Scientist: The target is the bacterial large ribosomal subunit protein uL24: MKIKTGDKVRVITGKEKGKEGAVLQVFPQLERVVVEGINLSTRHLRARSKDAPGQKIRFPAPIHISNVSLISAKSGKSGRVGYKIIEKDGVRTKIRVLRSKGTSEDIE

The starting binder is a nanobody, numbered sequentially along its chain: QLQLQESGPGLVKPSETLSLTCTVSGGSVANSGYFWGWIRQPPGKGLEWIGHILFGRYATYNPSLENRVTISVDTSKNQFSLKLSSVTAADTAVYYCARATLLQLRGGDLEAWYRGQGTLVTVSS

Co-folded model of the target and the binder:
């Protein structure tokens, strides 16, 4: 998956545009991530009896990866994830690169 | 083999601070895939969510308690703790430490969370 746990990301669309945070959890099949401090949601638990009225649980809700951009820990630049193939000791591996306006940098 | 064990005083005087510790074995409180938290059950009532902490630093609390509650993590001891200040008799309950995934939080079924055996804390003068 393009985005990994521990990556720093910036929200690029919606009401939380411009906010940044660390990726706490990734859901590859849904193409969604949980980002620290972003998209805080409330789950309302229904009342079970007259002595147990409803209560609220707060948690960071997943957001789609198309709504975030990766921030390089090295340069602080943000951009989209790309890949390149490198060869080391005869073994070809695919590593992530960060593509921002006019530049590309290794992020692995 | 994950085990959660509550410890702390079973009797607390009104207006004082209730303090409990959960010792985790068979897992790590630093695991970013889990929320570590506290729930309680007052006598004759249902389970009440107190709060949880993710990744050792991102805590959220029940709005009804948030002014009095702190949850913290000690990764070196693989423990997390609860402090509830200014207690009254209404805070008498069985307290459980618990572990939840995001899906369990979204589902809202507190009884499905993995939890310890619980410890009774009585608030009485």
């Amino acid at each position: 998956m393009k985005i990994k746990t521990g990556d720093k990301v910036r929200v690029i669309t919606g009401k939380e545009k411009g906010k940044e945070g660390a990726v706490l959890q990734v859901f590859p099949q849904l193409e969604r991530v949980v980002v620290e401090g972003i998209n805080l949601s409330t789950r309302h638990l229904r009342a079970r009896s007259k002595d147990a009225p409803g209560q609220k649980i707060r948690f960071p809700a997943p957001i789609h990866i198309s709504n975030v951009s990766l921030i390089s820990a090295k340069s602080g630049k943000s951009g989209r994830v790309g890949y390149k193939i490198i060869e080391k000791d005869g073994v070809r591996t695919k590593i992530r690169v960060l593509r921002s306006k006019g530049t590309s940098e290794d992020i692995e | 083999q994950l085990q959660l064990q509550e410890s702390g005083p079973g009797l607390v005087k009104p207006s004082e601070t209730l303090s409990l510790t959960c010792t985790v074995s068979g897992g790590s409180v630093a695991n970013s895939g889990y929320f570590w938290g506290w729930i309680r059950q007052p006598p004759g009532k249902g389970l009440e969510w107190i709060g949880h902490i993710l990744f050792g630093r991102y805590a959220t609390y029940n709005p009804s308690l948030e002014n009095r509650v702190t949850i913290s993590v000690d990764t070196s001891k693989n423990q997390f703790s609860l402090k509830l200040s200014s207690v009254t008799a209404a805070d008498t309950a069985v307290y459980y430490c618990a572990r939840a995934t995001l899906l369990q939080l979204r589902g809202g079924d507190l009884e499905a969370w993995y939890r310890g055996q619980g410890t009774l804390v009585t608030v009485s003068s």

Colleague: Every structure and outcome here is a computed prediction, with no experiment to confirm it.

Scientist: Changing the binder's tyrosine 58 to serine would impair recognition of the target. True?

Colleague: True, recognition is predicted to suffer, so the start remains our reference. Tyr58, in CDR2, lies against the target's Glu36, Gly37 and Pro60. With serine the binder cannot be placed reliably, perhaps because so short a side chain cannot cover that surface.

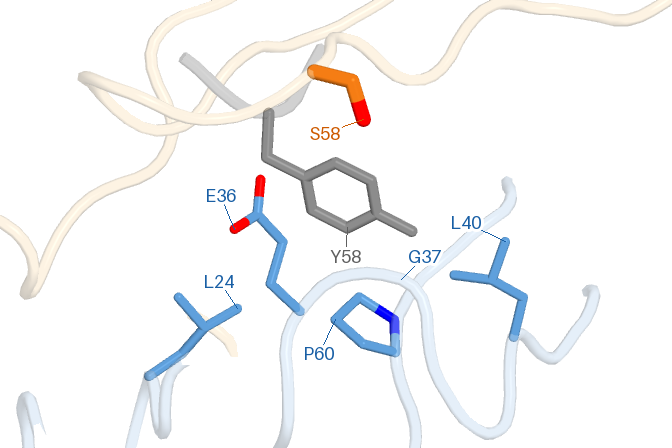
Tyrosine 58 to serine, with the old side chain gray, the new one orange and target residues, including Glu36, Gly37 and Pro60, blue. Here and below, any dashes link polar atoms that lie close in one sampled model; some don't hold up in repeat predictions, and the text doesn't count them.

Scientist: A labmate thinks the tyrosine 61 to threonine variant binds more poorly than the reference. Does it?

Colleague: Yes, according to the prediction. Tyr61, in CDR2, only grazes the target's Arg58, yet threonine leaves the binding mode uncertain. That light contact does not explain the loss.

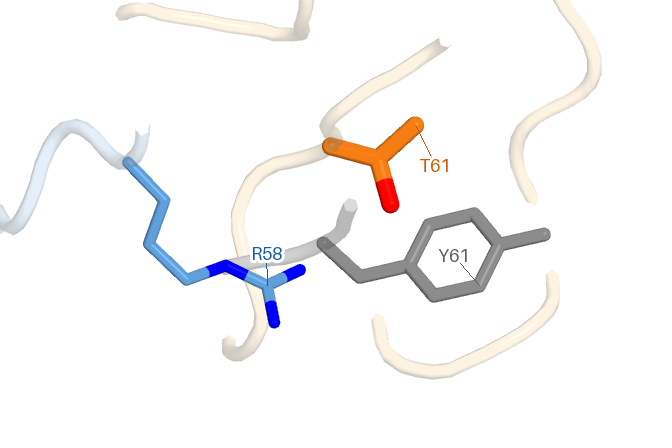
Tyrosine 61 to threonine, beside the target's Arg58.

Scientist: Is glycine 33 to aspartate an upgrade?

Colleague: Yes, a predicted upgrade, and it becomes the reference. Gly33, in CDR1, hardly meets the target's Gln25, whereas Asp33 hydrogen-bonds to it through the backbone. Aspartate is less flexible than glycine and may steady the loop. Elsewhere, binder Thr60 loses its hydrogen bond to the backbone of target Arg58.

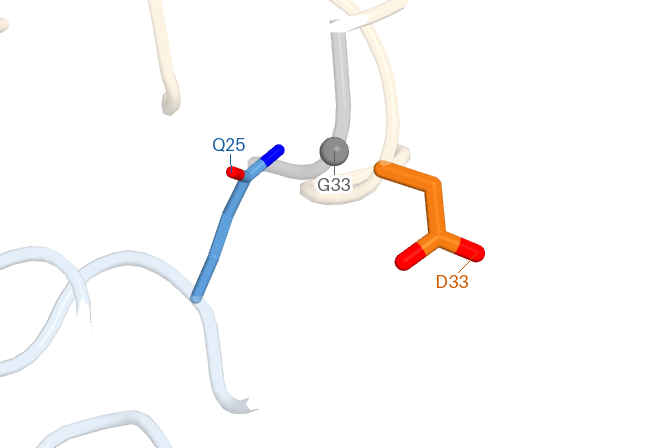
Glycine 33 to aspartate, beside the target's Gln25.

Scientist: Does the leucine 102 to valine variant lose affinity?

Colleague: Yes, predicted affinity falls, so leucine stays. Leu102, in CDR3, nestles against the target's Phe27, Phe59 and Pro62. Valine keeps Phe27 and Pro62 but loses Phe59, which suggests it is too short to span this hydrophobic patch.

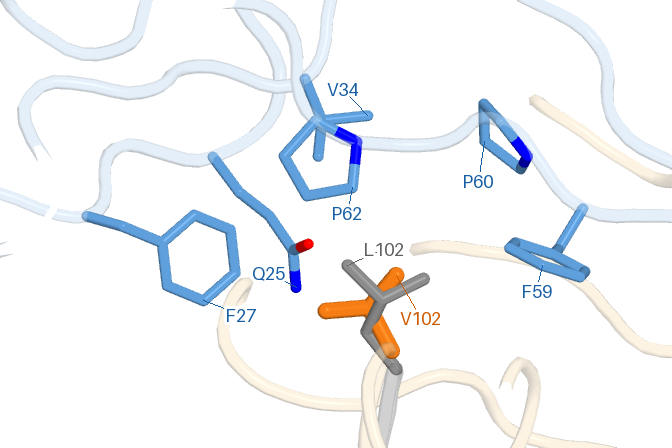
Leucine 102 to valine, with the target's Phe27, Phe59 and Pro62.

Scientist: Phenylalanine 35 to leucine together with phenylalanine 55 to histidine would impair recognition. True?

Colleague: True, and the predicted loss is large. In the reference, Phe35 in CDR1 rests on the target's Pro60, and Phe55 in CDR2 on its Thr5 and Leu24. The variant finds no dependable placement. Removing one ring and making the other more polar could each weaken packing, but their effects cannot be separated.

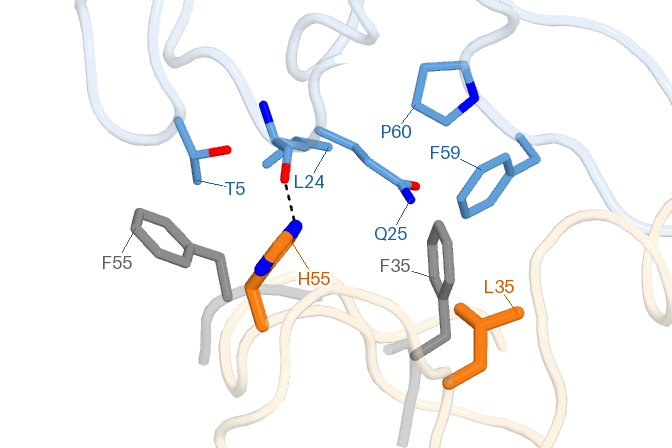
Phenylalanine 35 to leucine and phenylalanine 55 to histidine, with the target's Thr5, Leu24 and Pro60.

Scientist: Is it right to expect poorer binding from tyrosine 58 to serine combined with alanine 112 to serine?

Colleague: Yes, modelled binding is far poorer. Tyr58 covers the target's Leu24, Glu36, Gly37 and Pro60, while serine merely brushes Glu36. Binder Phe55 also leaves target Thr5 and Leu24, as binder Arg57 settles against Leu24 and Glu36. Position 112 in CDR3 has no lasting contact either way, so the missing ring is the likelier cause, though it is not isolated here.

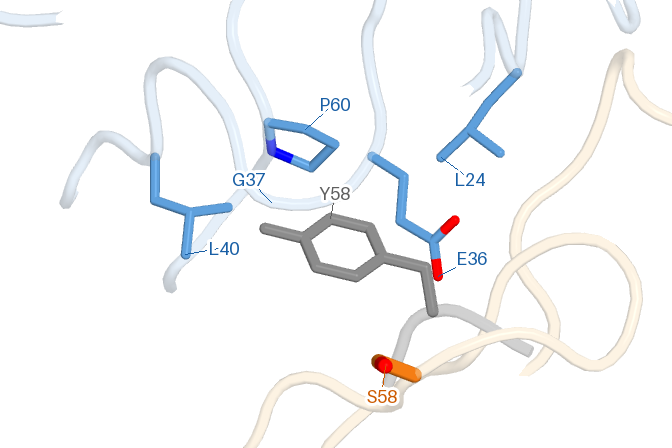
Tyrosine 58 to serine, with the target's Leu24, Glu36, Gly37 and Pro60.

Scientist: Is phenylalanine 35 to tyrosine an upgrade?

Colleague: Yes, it is computed to be one, and the reference now carries it alongside Asp33. The ring stays on the target's Pro60 and gains packing and a hydrogen bond with its Gln25, plausibly because the added hydroxyl suits the glutamine amide. Binder Arg57 also meets target Leu24, although the backbone hydrogen bonds from binder Asp33 to target Gln25 and binder Arg106 to target Arg43 disappear.

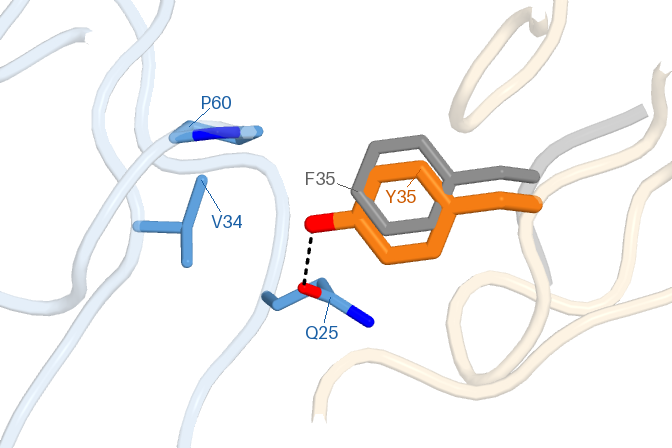
Phenylalanine 35 to tyrosine, with the target's Gln25, Val34 and Pro60.

Scientist: Does the tyrosine 58 to lysine variant lose affinity?

Colleague: Yes, it is predicted to lose a great deal. Lysine holds none of the ring's contacts with the target's Leu24, Glu36, Gly37 and Pro60, despite carrying the opposite charge to Glu36. Binder Phe55 loses target Thr5, while binder Leu102 gains Pro60. This spot seems to need a broad, flat side chain more than a positive charge.

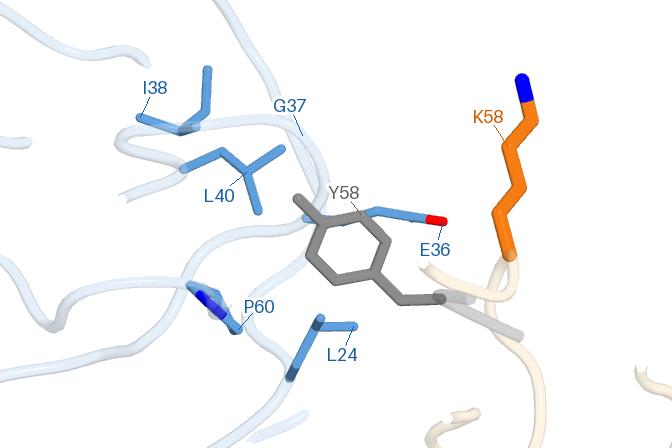
Tyrosine 58 to lysine, with the target's Leu24, Glu36, Gly37 and Pro60.

Scientist: Phenylalanine 55 to tyrosine plus leucine 105 to phenylalanine would impair recognition. True?

Colleague: True, severely so in the prediction. Phe55 lies against the target's Thr5 and Leu24, and Leu105, in CDR3, against its Phe59. With both enlarged, no trustworthy complex emerges. Crowding is possible, but neither change can be singled out.

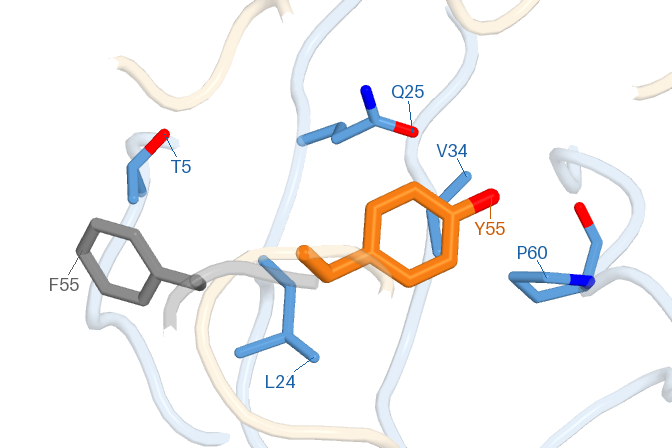
Phenylalanine 55 to tyrosine, with the variant laid onto the earlier design's pose near the target's Thr5 and Leu24.

Scientist: Would my labmate be right that alanine 30 to serine weakens binding?

Colleague: No, predicted binding is comparable, and the reference keeps alanine. Neither residue at this CDR1 position stays in touch with the target, so the extra hydroxyl probably has little to act on.

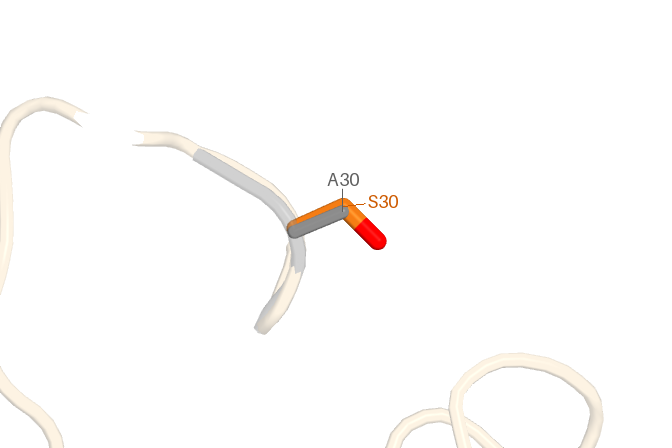
Alanine 30 to serine, with no target residue close enough to be drawn.

Scientist: Is arginine 106 to tyrosine an upgrade?

Colleague: No, a large predicted downgrade. Arg106, in CDR3, leans on the target's Phe59, and with tyrosine the binder's position becomes unclear. Although aromatic rings often pair well, a rigid ring may not fit where a long, flexible, positive side chain does.

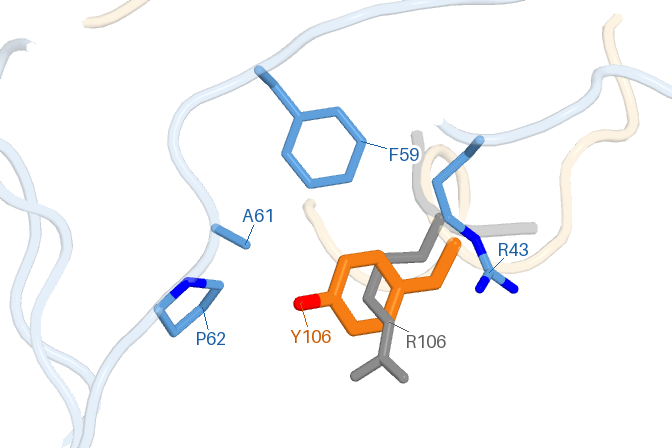
Arginine 106 to tyrosine, with the target's Arg43, Phe59 and Pro62.

Scientist: Does the variant with phenylalanine 55 to alanine and glycine 107 to arginine lose affinity?

Colleague: No, it gains predicted affinity, and both changes enter the reference. Alanine gives up the packing on the target's Thr5 and Leu24, only skimming the latter. Position 107, in CDR3, just grazes target Arg43 before and after. Binder Trp113 newly meets target Ile57, which might reflect a helpful shift of CDR3, but the local contacts do not explain the gain, and neither change alone can take credit.

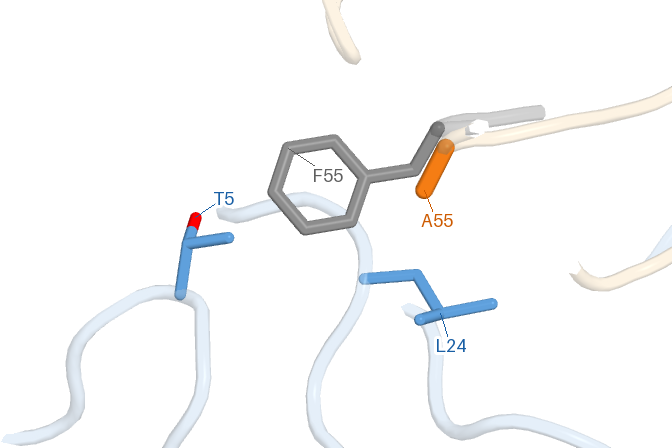
Phenylalanine 55 to alanine, with the target's Thr5 and Leu24.

Scientist: Leucine 54 to lysine would impair recognition. True?

Colleague: True, predicted recognition drops sharply. Like leucine, lysine at this CDR2 position sits against the target's Leu24 and Gln25, and it adds a hydrogen bond to Gln25. The backbone of binder Arg106 also regains its bond to target Arg43. However, binder Tyr35 loses both its bond and its packing with Gln25. Lysine may compete for that partner while bringing a charge beside the nonpolar Leu24.

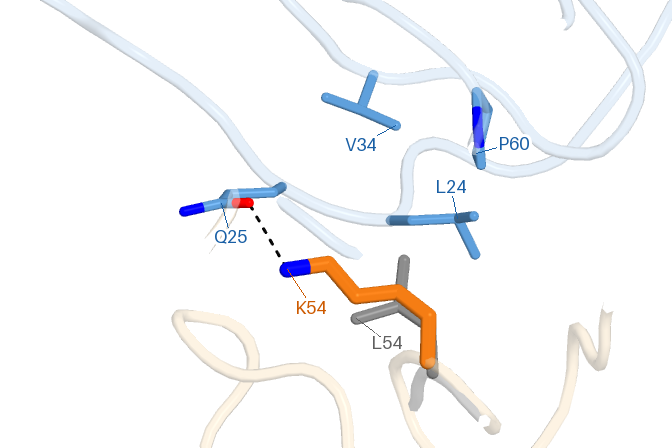
Leucine 54 to lysine, with the target's Leu24 and Gln25.

Scientist: Is it true that alanine 55 to glycine with tyrosine 58 to serine binds more poorly than the reference?

Colleague: Yes, weaker binding is expected. Glycine drops alanine's faint contact with the target's Leu24. Serine keeps target Glu36 but loses Leu24, Gly37 and Pro60, and binder Trp113 parts from target Ile57. This fits the earlier losses on replacing Tyr58, though glycine may contribute.

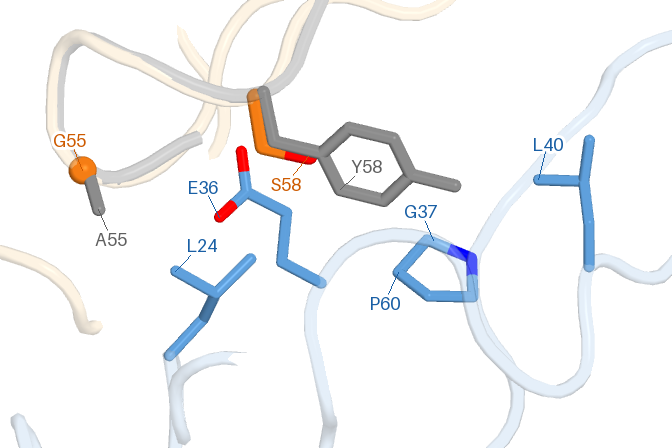
Alanine 55 to glycine and tyrosine 58 to serine, with the target's Leu24, Glu36 and Pro60.

Scientist: Is tyrosine 61 to histidine with leucine 105 to aspartate an upgrade?

Colleague: No, a steep downgrade in the prediction. Tyr61 lightly touches the target's Arg58 and Leu105 rests on its Phe59, whereas the variant has no convincing bound arrangement. A carboxylate is generally a poor partner for a phenyl face, but replacing Tyr61 alone also hurts, so either change could be responsible.

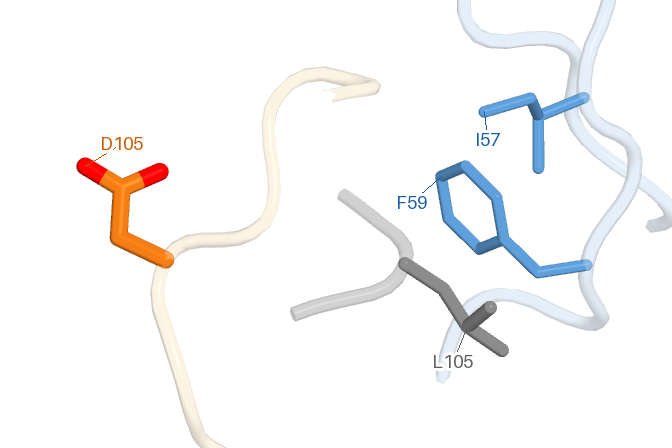
Leucine 105 to aspartate, with the variant laid onto the earlier design's pose near the target's Ile57 and Phe59.

Scientist: Does the arginine 106 to lysine variant lose affinity?

Colleague: No, computed affinity is preserved, and the reference keeps arginine. Both side chains lie against the target's Phe59. Set beside the tyrosine result, this suggests that a long, flexible, positive residue matters more than arginine's particular head group.

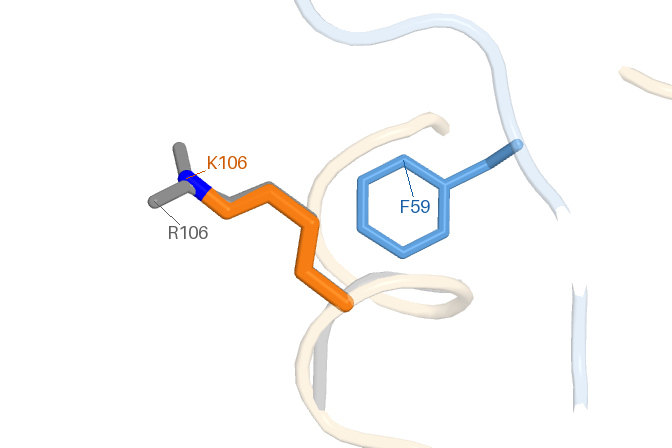
Arginine 106 to lysine, beside the target's Phe59.

Scientist: Tyrosine 34 to glutamate with leucine 54 to phenylalanine would impair recognition. True?

Colleague: True, by a wide predicted margin. In CDR1, glutamate loses Tyr34's glancing contact with the target's Gln25, while Phe54 still meets Leu24 and Gln25. Binder Ser32 loses its backbone hydrogen bond to Gln25, and binder Arg57 loses Leu24 and a salt bridge with target Glu36, though binder Leu102 gains target Pro60. Either the new charge or the extra bulk may unsettle these loops.

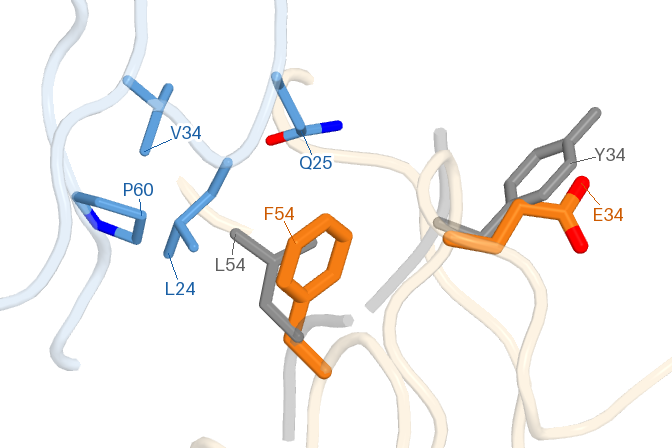
Tyrosine 34 to glutamate and leucine 54 to phenylalanine, with the target's Leu24 and Gln25.

Scientist: My labmate expects poorer binding from glycine 108 to aspartate. Do you agree?

Colleague: No, modelled binding is about the same, so glycine stays. Gly108, in CDR3, skims the target's Arg43, Leu45 and Ile57. Asp108 makes a backbone hydrogen bond to Arg43, as do binder Leu105 and Arg106, and binder Thr60 bonds again to the backbone of target Arg58. The extra bonds bring no clear gain, possibly because they replace bonds to water.

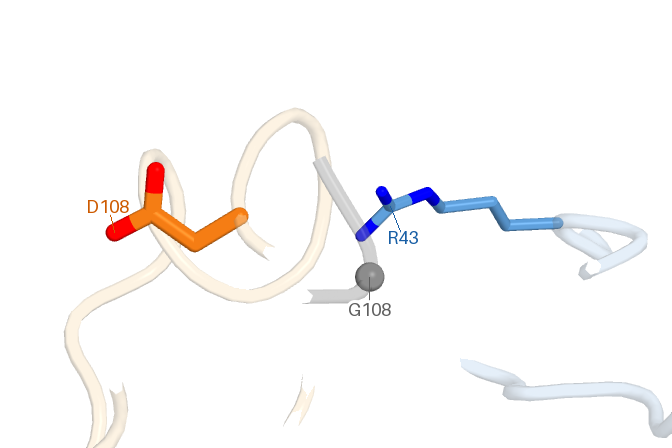
Glycine 108 to aspartate, with the old binder laid onto the new pose beside the target's Arg43.

Scientist: Which design is best overall?

Colleague: The one combining glycine 33 to aspartate, phenylalanine 35 to tyrosine, phenylalanine 55 to alanine and glycine 107 to arginine. It ranks far above the start, and its interface is predicted with confidence. Its sequence is: QLQLQESGPGLVKPSETLSLTCTVSGGSVANSDYYWGWIRQPPGKGLEWIGHILAGRYATYNPSLENRVTISVDTSKNQFSLKLSSVTAADTAVYYCARATLLQLRRGDLEAWYRGQGTLVTVSS

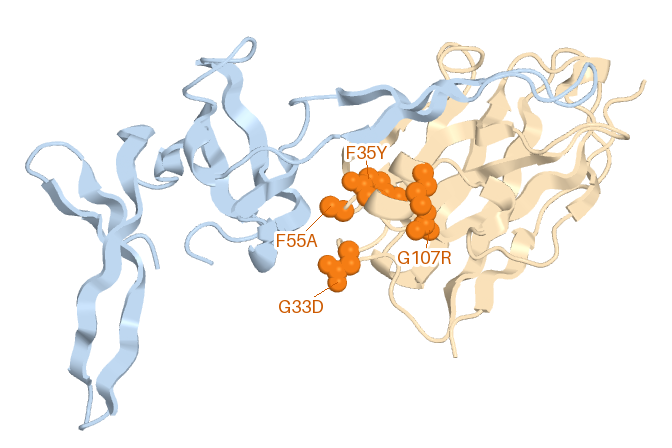
The whole final complex, with the target pale blue, the binder pale orange and side chains that differ from the start as orange spheres.

Scientist: What does this target want from a binder?

Colleague: In the modelled complex, binder Leu47, Trp49, His52, Thr60, Pro63 and Glu66 hold the target strand from Gln55 to Arg58 through hydrogen bonds, packing and a salt bridge, with binder Leu110 and Trp113 on its Ile57. No variant tests those positions.

In CDR1 and CDR2, the predictions favor Tyr58 as a broad ring over the target's Leu24, Glu36, Gly37 and Pro60, and Tyr35 as a hydrogen-bonding ring linking its Gln25 and Pro60. They also favor nonpolar leucine at binder position 54 and aspartate over glycine at 33. Position 55 can be small, at least alongside Arg107. In CDR3, they favor surrounding the target's Phe59 with leucines at 102 and 105 and arginine or lysine at 106.

They argue against serine or lysine at binder position 58, lysine at 54, valine at 102, tyrosine at 106 and replacing Tyr61, despite its faint contact. Phenylalanine and aspartate at 105 also fare badly, though each appears only with another change. Overall, the predictions favor keeping the nonpolar packing on the target's Phe59 and Pro60, and adding hydrogen bonds where they complement it.